The starting design was a 121-residue nanobody against a RelE/ParE family toxin from a type II toxin-antitoxin system of Gammaproteobacteria. Every structure and binding effect described here was predicted from computer models, and none was measured.

Target sequence: MSYFFHPAAEAEYLESIAYYESKRPGLGATYLGEFERAMEAICESPHRNPVERRPDVRRMRMKRFPFTVLYREKANIVQVLAVAHNRRRPQYWLGRL

Starting design: QVQLQESGGGLVQAGGSLRLSCAASGTESLILKMGWYRQAPGKEREFVAAITISGRTNYADSVKGRFTISRDNAKNTVYLQMNSLKPEDTAVYYCAVQALSVPSAPSDQYWGQGTQVTVSS

Predicted complex (target, then binder):
Amino acid sequence: MSYFFHPAAEAEYLESIAYYESKRPGLGATYLGEFERAMEAICESPHRNPVERRPDVRRMRMKRFPFTVLYREKANIVQVLAVAHNRRRPQYWLGRL
Amino acid sequence: QVQLQESGGGLVQAGGSLRLSCAASGTESLILKMGWYRQAPGKEREFVAAITISGRTNYADSVKGRFTISRDNAKNTVYLQMNSLKPEDTAVYYCAVQALSVPSAPSDQYWGQGTQVTVSS
């Protein structure tokens, strides 16, 4: 199964990569790798993860980094709605639905 | 600005092999993803293969098992090993990279000029 980003989610993802790379060379690549592992798991079984908001928004926590991927599956394609730092206001991404 | 220099194209008989290279240079940017697209005469440009900075690969179905993509992160260079070449692999092959500015986060897609691969029967 394939995935694509909501534009605001892609911006968050890229900002986080740049942030971590600025803290230590190679850390942005590690962040990218953990995101890719999360997306591989999501795309393999998109309905396995807990529902964050009914009917169809689900969440998966990234390993090693304090981020959660918010997504929904429609028409056999996963849409990434947010790549959210765990300290962000809950459901700040509602305007992206 | 990222500058891309492709090499390794040419003429080869069916069943043969070629190795393409593409070196990225220019501004210090994080090269998140490097890959190859191809365009045969009269056809739209199509995806061939990509590799991320973390080493994850993706291939078009038409090349799986025959082509191998790799990258050298220290040199910002991507390679495409093309084995068991077929006439339908004949195309101009374009290097493509996604580069990210650090610490601000805009990313851009950059393209090479292309290198011709011709597979004769």

The nanobody sat against a largely helical surface, touching it with all three binding loops (residues are numbered sequentially along each chain, not by an antibody scheme). In CDR1, Leu30 rested on the target's Glu21, and the binder's Leu32 on the target's own Leu32.

In CDR2, Thr52 and Ser54 hydrogen-bonded to the target's Glu36, while Ile53 lay against its Ala29 and Leu32. The binder's Arg56 leaned on that same glutamate and formed a salt bridge with the target's Glu40, close to the like-charged Arg37. In CDR3, Leu100, Val102 and Ala105 covered the target helix from Leu14 to Ser22.

## Candidate 1: P103V

Pro103, in CDR3, only grazed the target's Ala18 and Ser22. Changing it to valine seemed to hurt predicted binding, and the edit was dropped. The variant had no reliable pose to inspect, but proline restricts the backbone, so it may have been holding the loop in shape.

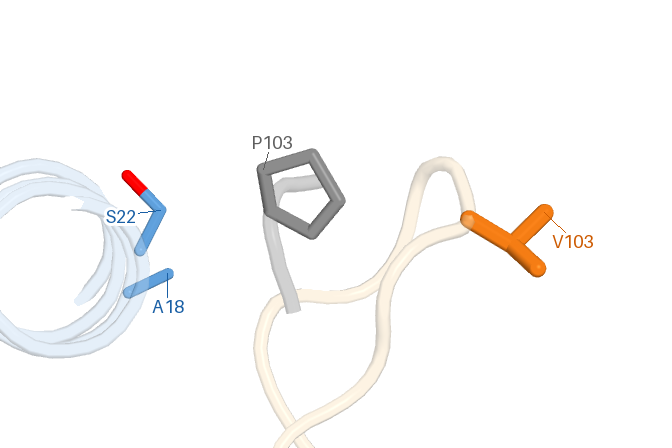
P103V laid onto the earlier design's pose, with the old side chain gray, the new one orange and the target's Ala18 and Ser22 blue. The close-ups each come from a single predicted structure, whose polar contacts are dashed; the discussion ignores those that don't recur across predictions.

## Candidate 2: I53L and V102I

Ile53 in CDR2 had touched the target's Ala29 and Leu32, and Val102 in CDR3 its Glu21 and Ser22. The double variant was predicted to be a stronger binder than the start, and both edits were carried forward.

Leu53 kept only the Ala29 contact in this model, while Ile102 held both of valine's partners and also reached Ala18. Isoleucine's extra carbon may have filled space along the helix, though neither edit was tested alone.

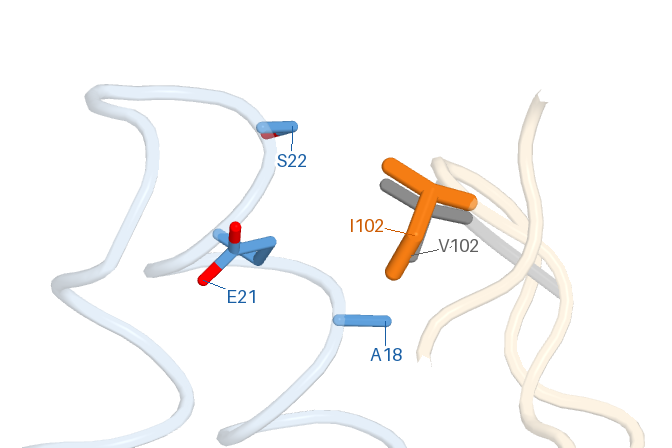
V102I beside the target's Ala18, Glu21 and Ser22.

## Candidate 3: S107R

Ser107 in CDR3 brushed the target's Leu14. According to the prediction, an arginine here bound worse than the best design so far, so serine stayed.

Arg107 formed a salt bridge with the target's Glu10, and Arg56 gained one with Glu36. However, the two Leu32 residues parted, and Ile102 lost the target's Ser22. The new charge pairs may have come at the cost of a snug fit elsewhere.

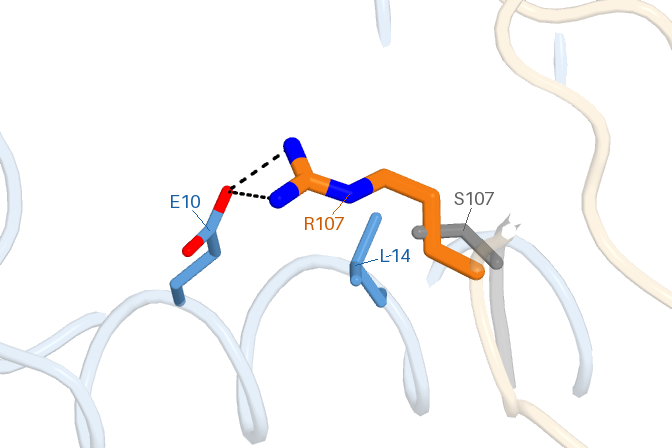
S107R with the target's Glu10 and Leu14.

## Candidate 4: Q109D

Gln109, late in CDR3, had no lasting contact with the target. Replacing it with aspartate was computed to be neutral for binding, and the edit was not kept. Asp109 found no partner either, which probably explains why the added charge mattered so little.

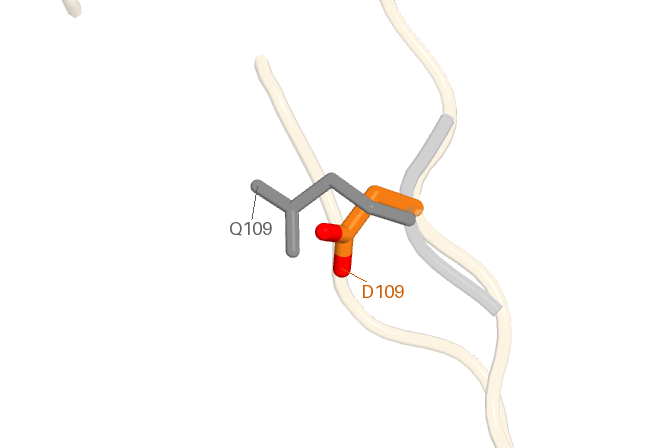
Q109D, with no target residue near enough to draw.

## Candidate 5: T52Y

Thr52 in CDR2 both rested on the target's Glu36 and hydrogen-bonded to it. The T52Y variant was predicted to bind far worse and was set aside. No convincing pose emerged. Tyrosine also has a hydroxyl, but carries it at the end of a large ring that probably could not fit where threonine had.

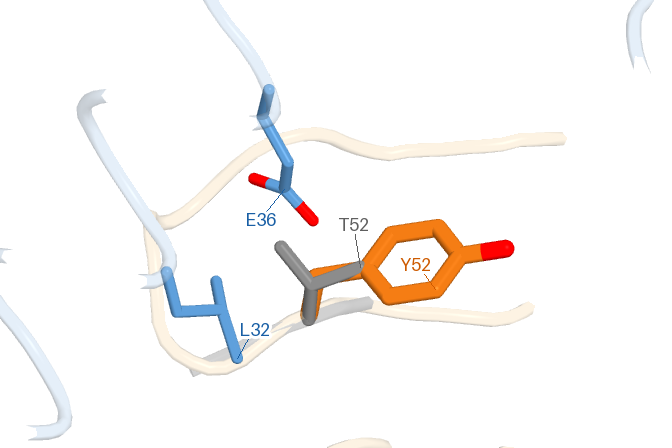
T52Y laid onto the earlier design's pose, near the target's Leu32 and Glu36.

## Candidate 6: L30P

Leu30 in CDR1 lay against the target's Glu21. Proline in its place appeared to hurt modelled binding badly, so leucine remained. The variant's placement was uncertain, leaving the cause open. Proline might have bent the loop, or simply lacked the reach to cover the glutamate's nonpolar stem.

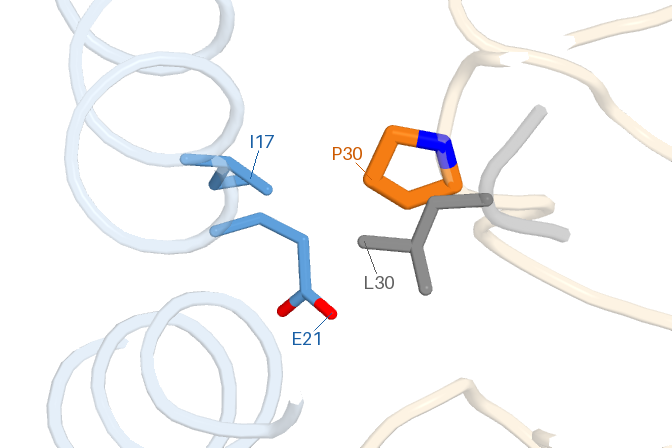
L30P near the target's Ile17 and Glu21.

## Candidate 7: S54L

Ser54 in CDR2 donated a hydrogen bond to the target's Glu36. The leucine variant was a weaker predicted binder than the best design so far and went no further.

Leu54 pressed against the target's Leu32 and Glu36, but its side chain could not hydrogen-bond. Thr52 also lost its hold on Glu36, and the two Leu32 residues separated. The larger side chain seems to have disturbed its neighbors.

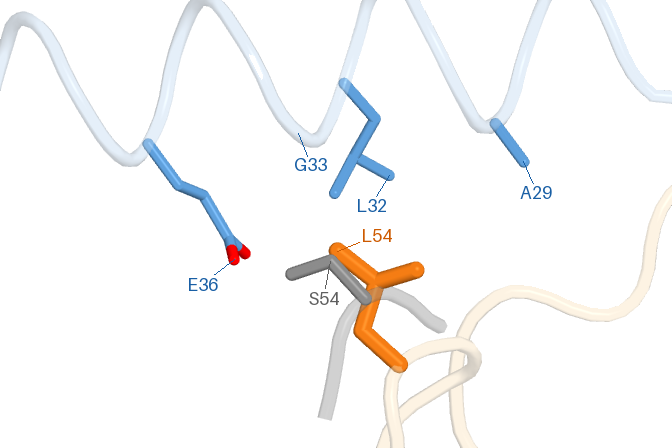
S54L among the target's Ala29, Leu32, Gly33 and Glu36.

## Candidate 8: L53E

Leu53 in CDR2 rested on the target's Ala29. With glutamate there, the prediction was for much worse binding, and the edit was discarded. The model gave no trustworthy pose. A likely reason is that a carboxylate is costly to bury against a nonpolar patch, especially on a surface already rich in glutamates.

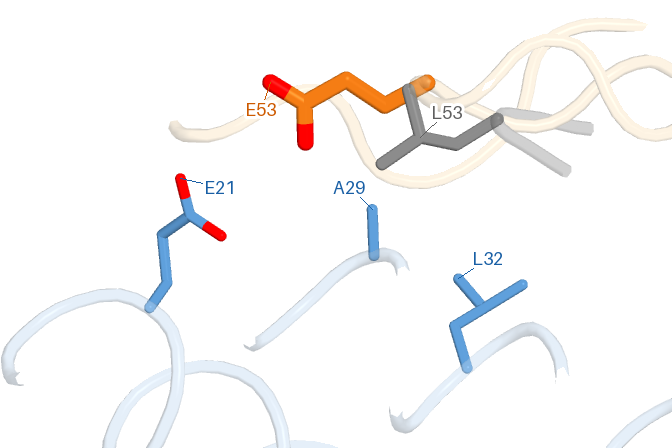
L53E with the target's Glu21, Ala29 and Leu32.

## Candidate 9: T52S

This edit removed a methyl group from Thr52, which had packed against the target's Glu36 as well as hydrogen-bonding to it. The change was computed to stabilize binding, and it joined the best design so far.

Ser52 kept the hydrogen bond without the packing, and Arg56 settled against the target's Glu40. Together with the tyrosine result, this suggested a tight spot best served by a hydroxyl with little bulk around it.

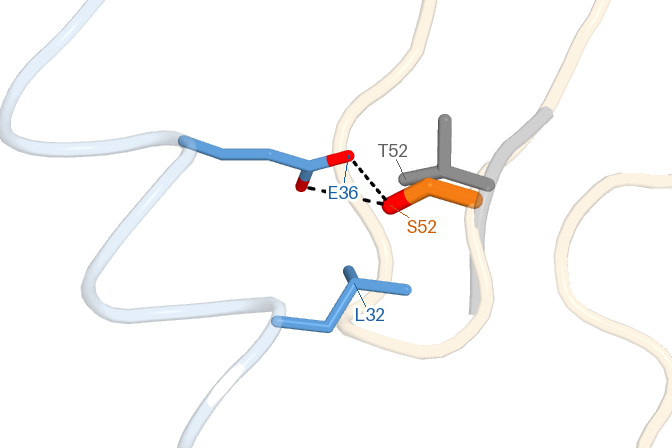
T52S beside the target's Leu32 and Glu36.

## Candidate 10: S54N

Here Ser54, hydrogen-bonded to the target's Glu36, became asparagine. The variant was expected to bind far worse, and serine was retained.

Asn54 still hydrogen-bonded to Glu36 and also touched the target's Leu32, while Arg56 lost its packing on Glu40. Those contacts hardly account for so large a drop. As with leucine, the side chain may simply have been too big.

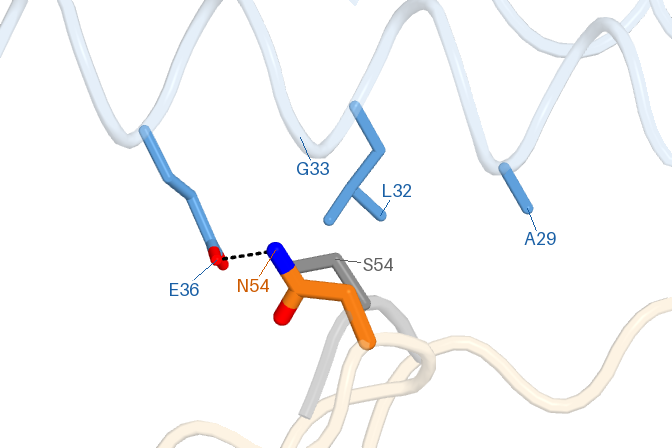
S54N among the target's Ala29, Leu32, Gly33 and Glu36.

## Candidate 11: P106R

Pro106 in CDR3 made no consistent contact with the target. Swapping it for arginine seemed to help predicted binding greatly, and the edit was carried forward.

The contacts did not explain the gain: Arg106 had no steady partner either, and Arg56 lost its packing on the target's Glu40. Removing proline may have let the loop relax, or the positive charge may have complemented the acidic surface from a distance.

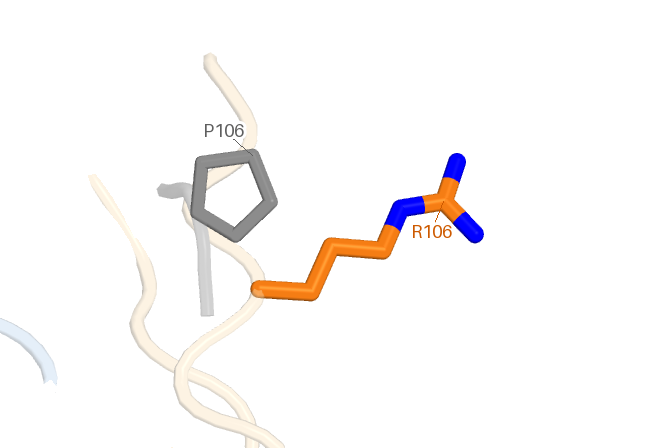
P106R, with no target residue close enough to show.

## Candidate 12: S54D

Ser54, still paired with the target's Glu36, was changed to aspartate. This variant was a weaker binder in the prediction and was not adopted.

Asp54 lay against the target's Leu32 and Gly33 with no hydrogen bond to Glu36, and Ser52 lost its own bond to that residue. Repulsion between the carboxylates probably contributed, but size was the common thread, since every replacement tried here was larger than serine.

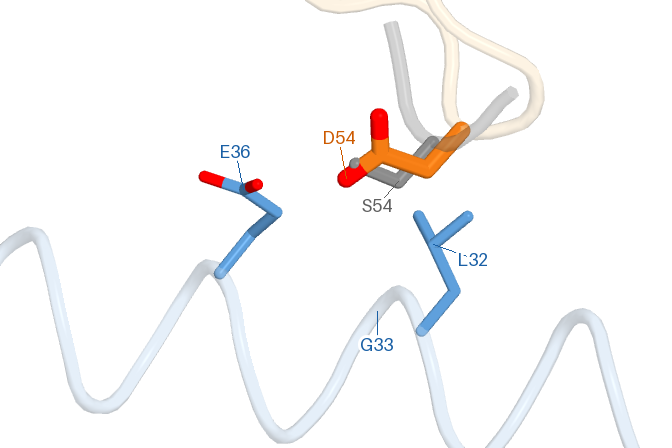
S54D with the target's Leu32, Gly33 and Glu36.

## Candidate 13: S52P and S101F

Ser52 in CDR2 hydrogen-bonded to the target's Glu36, while Ser101 in CDR3 just skimmed its Ala18. According to the model, the double variant bound far worse than the best design so far, and neither edit was kept.

Pro52 touched Glu36 without a hydrogen bond, and Phe101 still only skimmed Ala18. The missing hydroxyl at position 52 is a plausible cause, but the two edits' effects could not be separated.

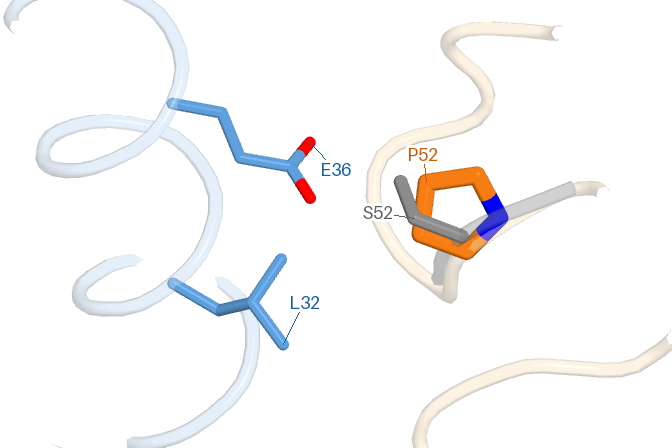
S52P beside the target's Leu32 and Glu36.

## Candidate 14: Q98K

Gln98, near the start of CDR3, lightly touched the target's Leu14. Lysine there came out neutral for predicted binding, so glutamine stayed. Lys98 did form a salt bridge with the target's Glu10. Such pairs often gain little on a protein's surface, where water already satisfies both charges.

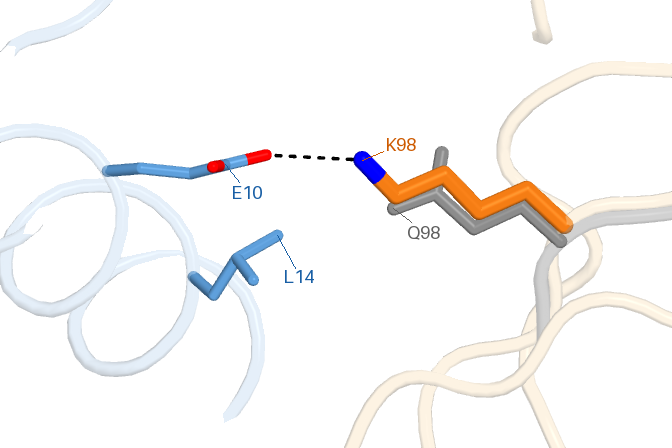
Q98K with the target's Glu10 and Leu14.

## Candidate 15: L100F

Leu100 in CDR3 nestled among the target's Leu14, Ile17 and Ala18. The phenylalanine variant was predicted to bind much worse and was dropped.

Phe100 kept Leu14 and Ala18 but missed Ile17. Along the same target helix, Ile102 lost Ser22 and Ala105 lost Glu15. The rigid ring probably fitted less well than leucine and shifted the surrounding loop.

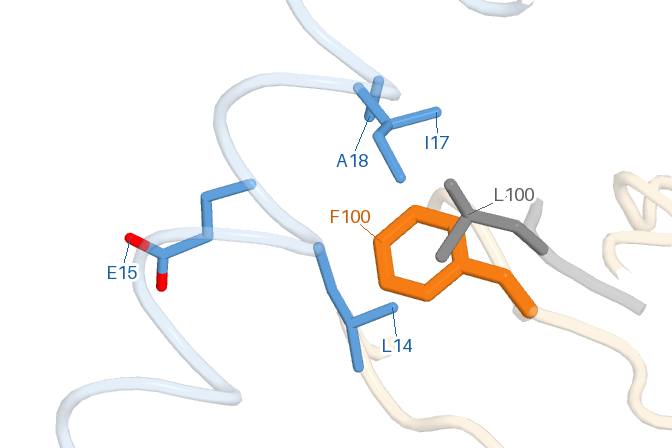
L100F with the target's Leu14, Glu15, Ile17 and Ala18.

## Candidate 16: S101D

Ser101, at the fringe of the target's Ala18, became aspartate. The edit seemed not to matter for predicted binding and was left out. Asp101 had no regular contact, while Ser107 moved onto the target's Leu14. The new charge was probably tolerated because it stayed clear of the interface.

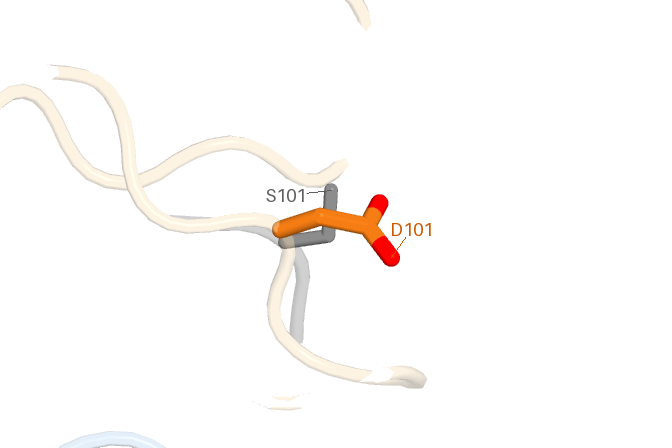
S101D, with no target residue near enough to appear.

## The final design

The best design overall carried T52S, I53L, V102I and P106R, and was predicted to bind far better than the start. Its interface was modelled with confidence, and Leu53 now touched both Ala29 and Leu32 of the target.

Final design: QVQLQESGGGLVQAGGSLRLSCAASGTESLILKMGWYRQAPGKEREFVAAISLSGRTNYADSVKGRFTISRDNAKNTVYLQMNSLKPEDTAVYYCAVQALSIPSARSDQYWGQGTQVTVSS

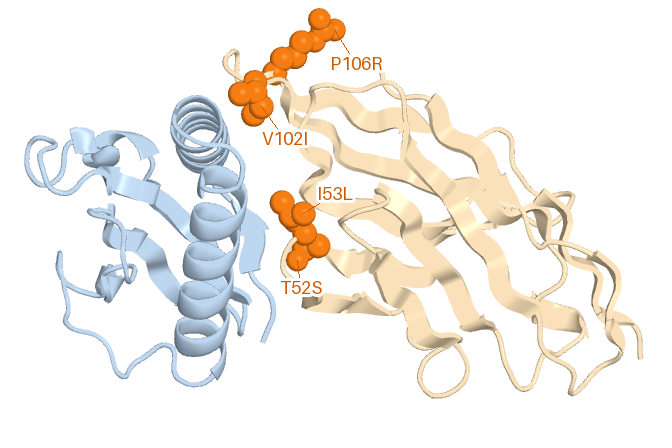
The whole final complex, with the target pale blue, the binder pale orange and the side chains that differ from the start as orange spheres.

## What this target wants

The predictions favored aliphatic side chains along the target's helices. That meant Leu100 against its Leu14, Ile17 and Ala18, Leu30 on its Glu21, and the jointly introduced Leu53 and Ile102 on its Ala29 and Ala18 patches. The binder's Leu32 and Ala105 completed this surface, though neither was varied.

At the target's Glu36, the models favored small hydroxyl donors, with serine at both binder positions 52 and 54 and Arg56 alongside. They also preferred arginine to proline at 106, for reasons the contacts left unexplained.

The predictions argued against extra bulk at binder positions 52 and 54, an aromatic ring at 100, negative charge at 53 or 54, proline at 30, and trading Pro103 for valine. Salt bridges to the target's Glu10 brought no predicted gain, so close-fitting packing and the hydrogen bonds to Glu36 looked like the features to protect first.